# Reading a nanobody interface on a HigA antitoxin

The surface our nanobody covers combines an extended N-terminal strand with helices bearing arginines and hydrophobic side chains. It belongs to a HigA family addiction module antitoxin from Alteromonas. All structures and binding effects here are computed, not measured, and may be mistaken.

Target: MTMTRNKQLPVKHPGHVFRERVLNRKGMTISEAAKKLRIYRQYLKNFTEGKAPITVSLASNIALFTGISVEFWVRLQSTYDVYMNSRYHA

Starting nanobody: QVQLVESGGGLVQTGDSLRLSCAASGRTSDVYAHGWFRQAPGKERELVAAIDVDLGWLYYADFAKGRFTISRDNAKNMLYLRMSSLKPEDTAVYYCAASDGLGTASSAENFNYWGQGTQVTVSS

Numbering runs sequentially along each chain, without an antibody scheme. Residues are the binder's unless marked as the target's. Each mutant is built on, and compared with, the best design so far: the incumbent.

## 1. Acidic residues in CDR2 and CDR3

Would D52E/D54T/D100N be expected to raise or lower binding?

Result: It is predicted to lower it. In the starting design, Asp52 forms a salt bridge with target Arg21, Asp54 with target Lys12 and Arg21, and Asp100 with target Arg25. The mutant cannot be placed reliably; removing negative charge opposite this basic patch may contribute.

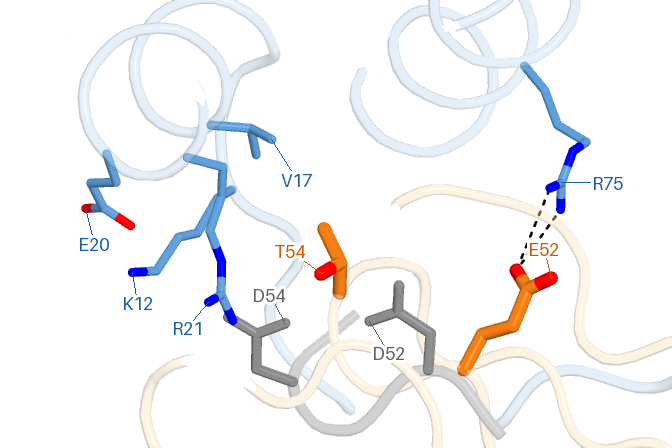
D54T and D52E near target Lys12, Glu20 and Arg21, with old side chains gray, new ones orange and target residues blue. In every panel, a dashed line is a polar contact in that particular model; the text follows the consensus of the predictions, so the two can differ.

## 2. Positions 31, 104 and 106

Is V31L/T104W/S106D predicted to be worse at binding than the incumbent?

Result: No, it is predicted to be better, and becomes the incumbent. Thr104 meets only target Phe72, whereas tryptophan also reaches target Met3 and Arg75. Position 106 still touches target Met1, and 31 still lacks a steady partner. The broad indole ring plausibly helps, though it is not tested alone.

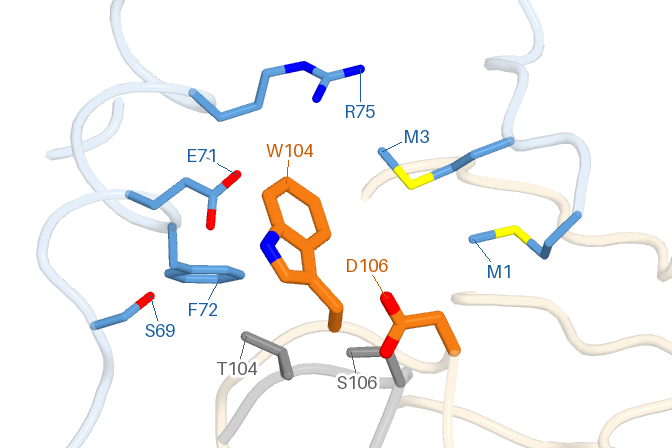
T104W and S106D with target Met1, Met3, Phe72 and Arg75.

## 3. Positions 58 and 100

What is the verdict on L58I/D100Y?

Result: Beneficial, by prediction, and both substitutions carry forward. Ile58 retains the backbone hydrogen bond to target Thr4. Tyr100 lies against target Arg25, replacing a backbone hydrogen bond, and aromatic rings often suit arginine's flat end. Trp104 also gains target Leu76, so the credit is hard to assign.

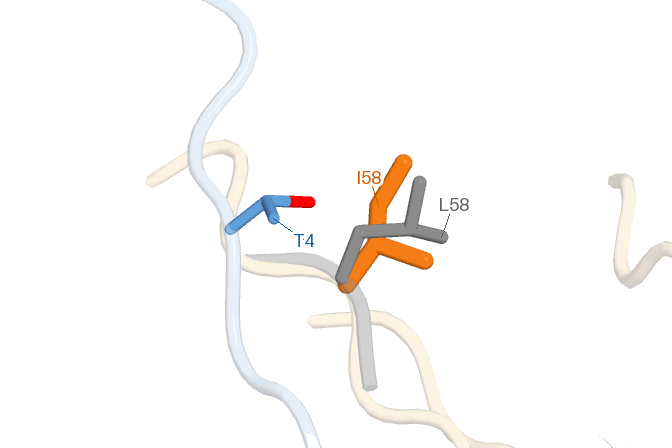
L58I beside target Thr4.

## 4. Positions 32, 57 and 58

Is Y32F/W57I/I58T expected to keep, gain or lose binding?

Result: It is expected to lose a great deal. No dependable pose emerges. In the incumbent, Tyr32 rests on target Arg21, Trp57 covers target Met3, Thr4 and Arg5, and Ile58 pairs with that strand. Isoleucine at 57 probably cannot cover as much.

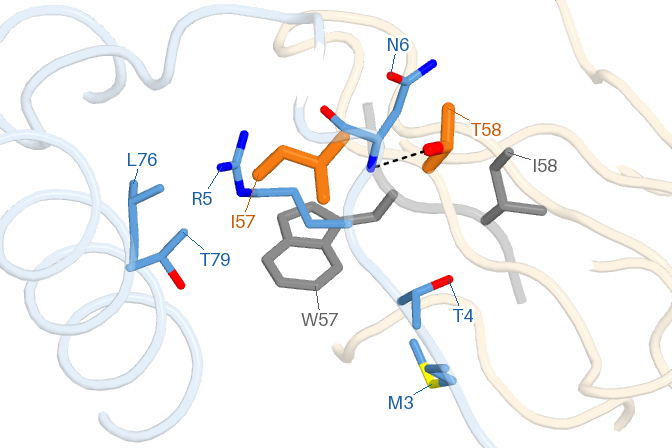
W57I and I58T with target Met3, Thr4 and Arg5.

## 5. Positions 32, 56 and 101

Does Y32W/G56R/G101A make the modelled binder less sticky?

Result: Yes, far less in the prediction. Trp32 adds target Val17 and Phe72, and Arg56 meets target Leu9. But the glycines' backbone hydrogen bonds disappear, from 56 to target Asn6 and from 101 to target Arg21, as does Asp52's salt bridge. The new packing apparently fails to compensate.

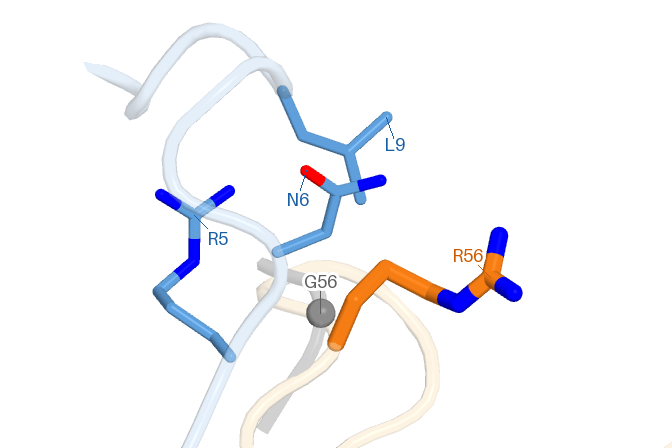
G56R near target Arg5, Asn6 and Leu9.

## 6. Positions 55, 59 and 102

Could L55W/Y59L/L102E weaken the predicted interaction?

Result: Yes, it is expected to weaken it severely. The modelled placement is unreliable. In the incumbent, Leu55 nestles among target Lys12, Arg21 and Leu76, Tyr59 covers target Met1 and Met3, and Leu102 meets target Arg21 and Ile68. Crowding at 55 or a partly buried charge at 102 could be responsible.

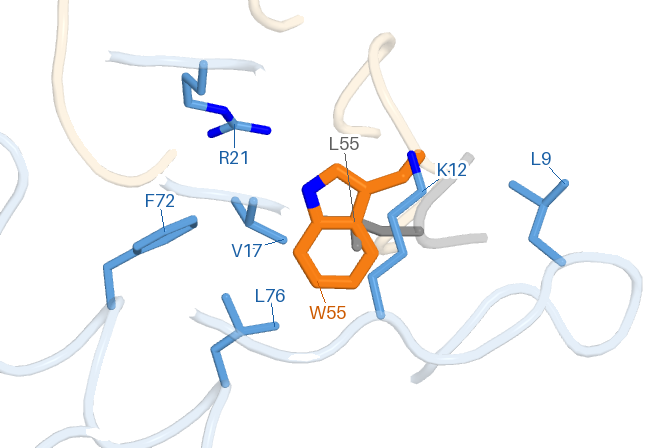
L55W among target Lys12, Val17, Arg21 and Leu76.

## 7. Positions 32 and 57

Is Y32D/W57Y predicted to raise or lower binding?

Result: It is expected to lower it sharply. Asp32 adds salt bridges to target Arg21 and Arg25, but Asp54 loses its own to that Arg21. Tyr57 keeps target Met3 and Arg5 while trading Thr4 for Thr79. Attractive new charge pairs do not guarantee a better interface.

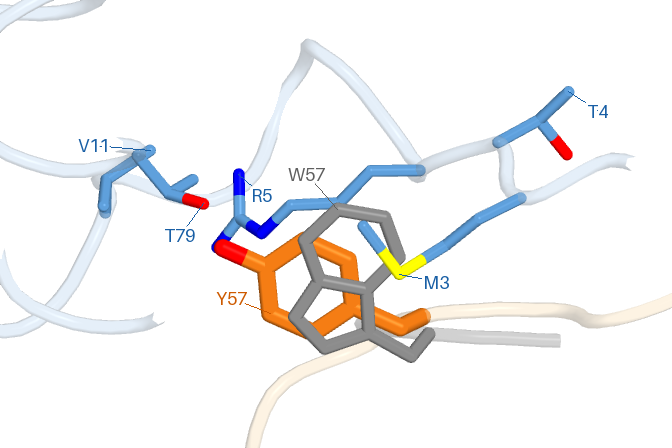
W57Y with target Met3, Thr4, Arg5 and Thr79.

## 8. Two CDR2 side chains

Is L55A/W57I expected to bind worse than the incumbent?

Result: Yes, much worse by prediction. The binder shifts. Ala55 gives up leucine's contacts for a backbone hydrogen bond with target Lys12, Ile57 retains only target Arg5, and Asp54 loses its salt bridge to that lysine. Shrinking both side chains may leave the loop poorly anchored.

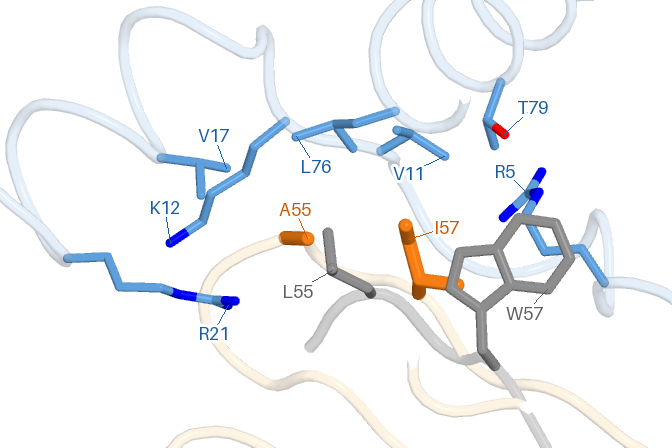
L55A and W57I near target Arg5, Lys12 and Leu76.

## 9. Positions 58, 100 and 106

How should we judge I58M/Y100N/D106Y?

Result: Detrimental, as computed. Met58 keeps the backbone pairing and adds contact with target Arg5 and Asn6. However, Asn100 trades ring packing on target Arg25 for a backbone hydrogen bond, and Tyr106 leaves target Met1. The CDR3 changes may outweigh the gain.

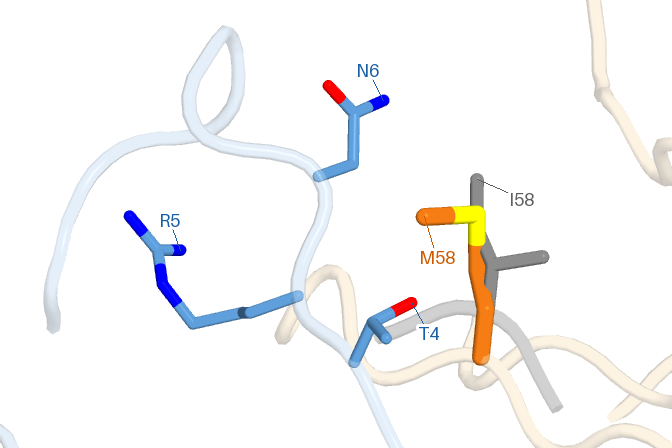
I58M beside target Thr4, Arg5 and Asn6.

## 10. Positions 30 and 59

Is D30Q/Y59P predicted to keep, gain or lose binding?

Result: A large loss is expected. Gln30 only grazes target Arg25, which Asp30 lies against. Pro59 keeps target Met3 but loses Met1, and Leu102 slips off target Arg21 and Ile68. Proline, lacking a backbone NH, may also disturb the strand that pairs with the target.

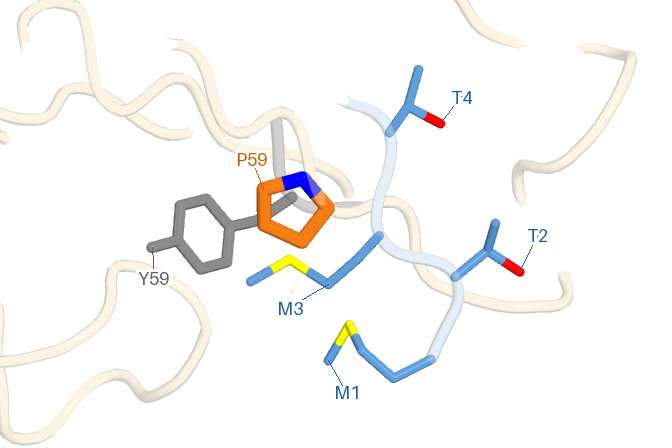
Y59P beside target Met1 through Thr4.

## 11. Positions 54, 55 and 106

With D54W/L55Y/D106Y, is the binder expected to be less sticky?

Result: Yes, it is predicted to be much less so. No trustworthy complex is found. Tryptophan cannot reproduce Asp54's salt bridges to target Lys12 and Arg21, and a neighbouring Tyr55 may crowd that site. Asp106, which touches target Met1, is also replaced.

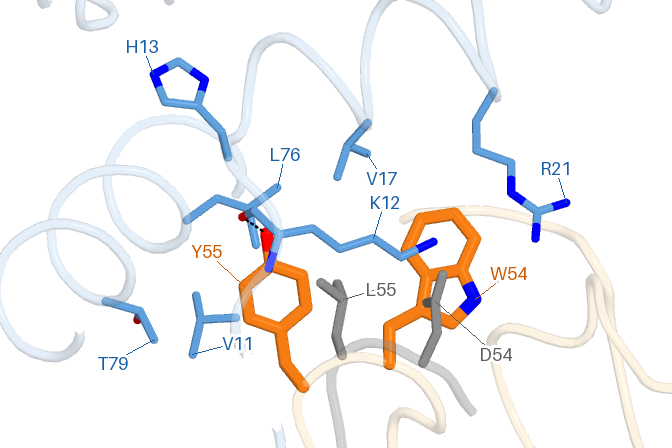
L55Y and D54W near target Lys12, Val17 and Arg21.

## 12. Positions 30, 32 and 106

Might D30R/Y32H/D106N weaken the modelled interaction?

Result: Yes, by a wide margin in the prediction. His32 still meets target Arg21 and Asn106 still meets target Met1, but position 30 loses target Arg25. Reversing an acidic residue's charge beside an arginine suggests repulsion.

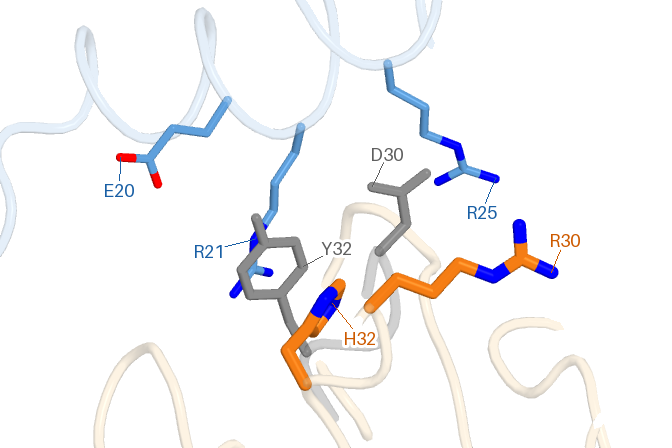
Y32H and D30R with target Glu20, Arg21 and Arg25.

## 13. Positions 56, 58 and 103

Would G56W/I58S/G103Y be expected to raise or lower binding?

Result: It is predicted to lower it greatly. The mutant's position is uncertain. In the incumbent, Gly56 and Ile58 form backbone hydrogen bonds with target Asn6 and Thr4, while Gly103 brushes target Phe72. Large rings may not fit where these glycines sit.

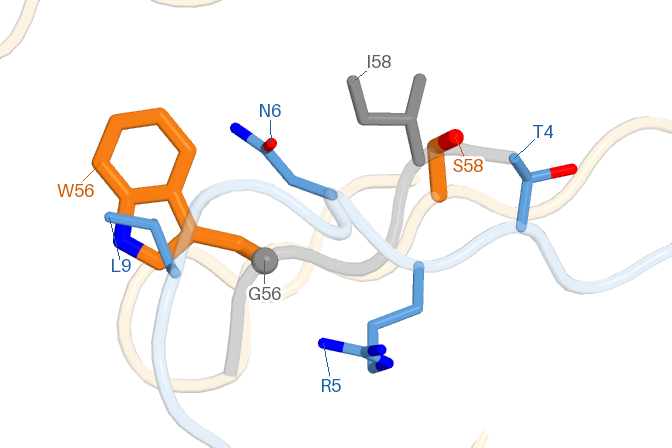
G56W and I58S beside target Thr4, Asn6 and Leu9.

## 14. Positions 54, 59 and 101

Is D54S/Y59N/G101P predicted to be a poorer binder than the incumbent?

Result: Yes, far poorer in the model, which finds no convincing arrangement. The substitutions remove the charge facing target Lys12 and Arg21 and the ring covering target Met1 and Met3. They also stiffen the backbone where Gly101 bonds to target Arg21. Any could matter.

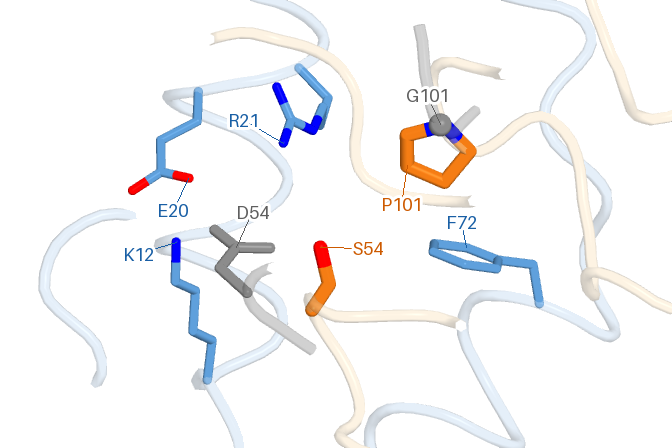
D54S and G101P with target Lys12, Arg21 and Phe72.

## 15. Positions 53, 55 and 101

And the verdict on V53F/L55A/G101E?

Result: Strongly beneficial, by prediction, making this the incumbent. Phe53 skims target Lys12 rather than Leu9, and Glu101 skims target Arg25 instead of bonding to Arg21. Ala55 sheds leucine's packing but keeps the backbone hydrogen bond to target Arg5.

Although Asp52 loses its salt bridge, backbone hydrogen bonds appear from Asp30 and Leu31 to target Arg21, and from Asp54 to target Lys12. Perhaps the smaller residue at 55 lets the loops settle closer. L55A fares badly alongside W57I, so any benefit may depend on keeping Trp57.

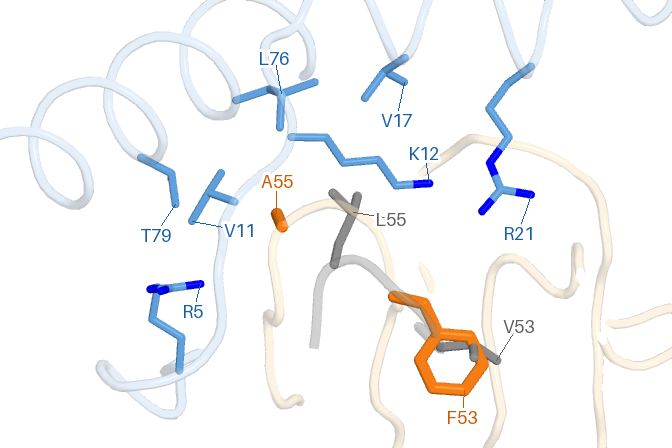
L55A and V53F near target Arg5, Lys12 and Arg21.

## 16. Positions 53, 55 and 102

Would F53V/A55T/L102D be expected to keep, gain or lose binding?

Result: A heavy loss is predicted. No pose is credible. In the incumbent, Phe53 has only light contact and Ala55 a backbone bond, but Leu102 sits among target Val17, Arg21, Ile68, Phe72 and Trp73. Burying aspartate in this largely hydrophobic pocket is probably costly.

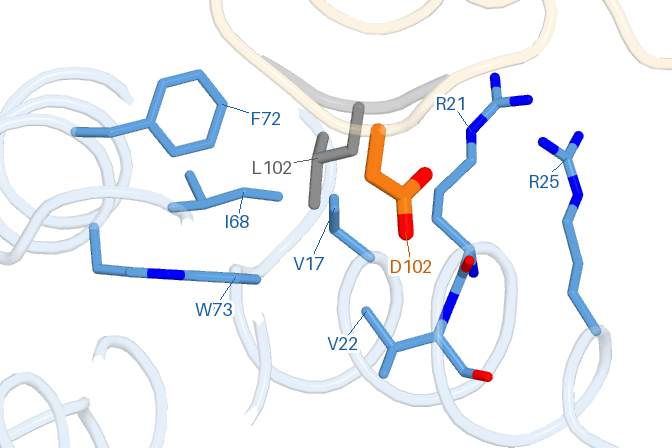
L102D, laid onto the earlier design's pose, among target Val17, Ile68, Phe72 and Trp73.

## 17. Positions 32, 58 and 100

Does Y32D/I58T/Y100D reduce predicted stickiness?

Result: Yes, the binder is predicted to be less sticky. Asp32 again forms salt bridges with target Arg21 and Arg25, and Asp100 keeps the backbone hydrogen bond to the latter. Thr58 preserves strand pairing but loses isoleucine's packing against target Thr4 and Arg5. Added charge seemingly cannot repay the lost side-chain bulk.

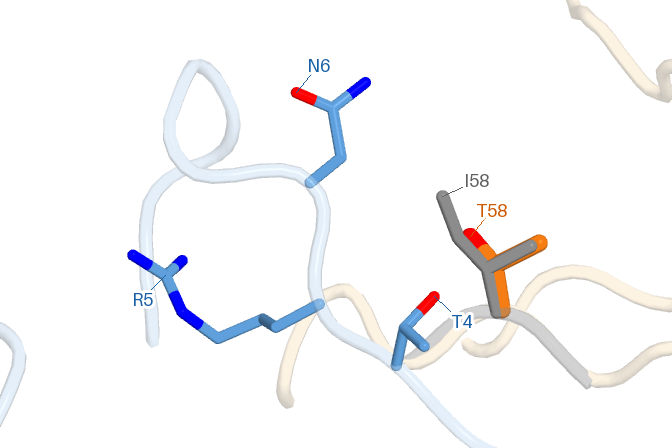
I58T beside target Thr4, Arg5 and Asn6.

## What the predictions favor

The best design is mutant 15, carrying V31L/V53F/L55A/L58I/D100Y/G101E/T104W/S106D. Its interface is modelled confidently, and its predicted binding is far better than the start's.

Final nanobody: QVQLVESGGGLVQTGDSLRLSCAASGRTSDLYAHGWFRQAPGKERELVAAIDFDAGWIYYADFAKGRFTISRDNAKNMLYLRMSSLKPEDTAVYYCAASYELGWADSAENFNYWGQGTQVTVSS

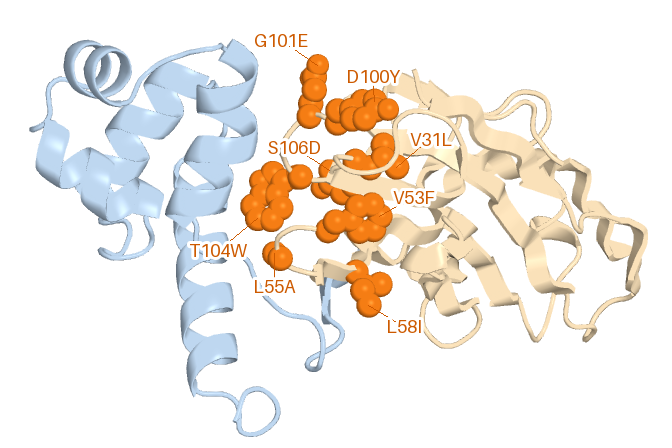
The final complex, with the target pale blue, the binder pale orange and side chains that differ from the start as orange spheres.

Because substitutions always come in groups, preferences at single positions are inferences. Along the target's N-terminal strand, the predictions favor backbone pairing through Ile58 and Tyr60, with Tyr59 covering target Met1 and Met3. On the helices they favor hydrophobic side chains: Leu102 in the pocket, and Trp57 and Trp104 against target Phe72 and Arg75, both also reaching the strand. At the basic patch they favor Asp54 between target Lys12 and Arg21, Tyr32 against that arginine, and a small residue at 55 provided Trp57 stays.

They discourage acids at 102, smaller residues at 57, bulk at 55 or 56, positive charge at 30, replacing Asp54 or Tyr59, and trading Tyr32 for extra salt bridges.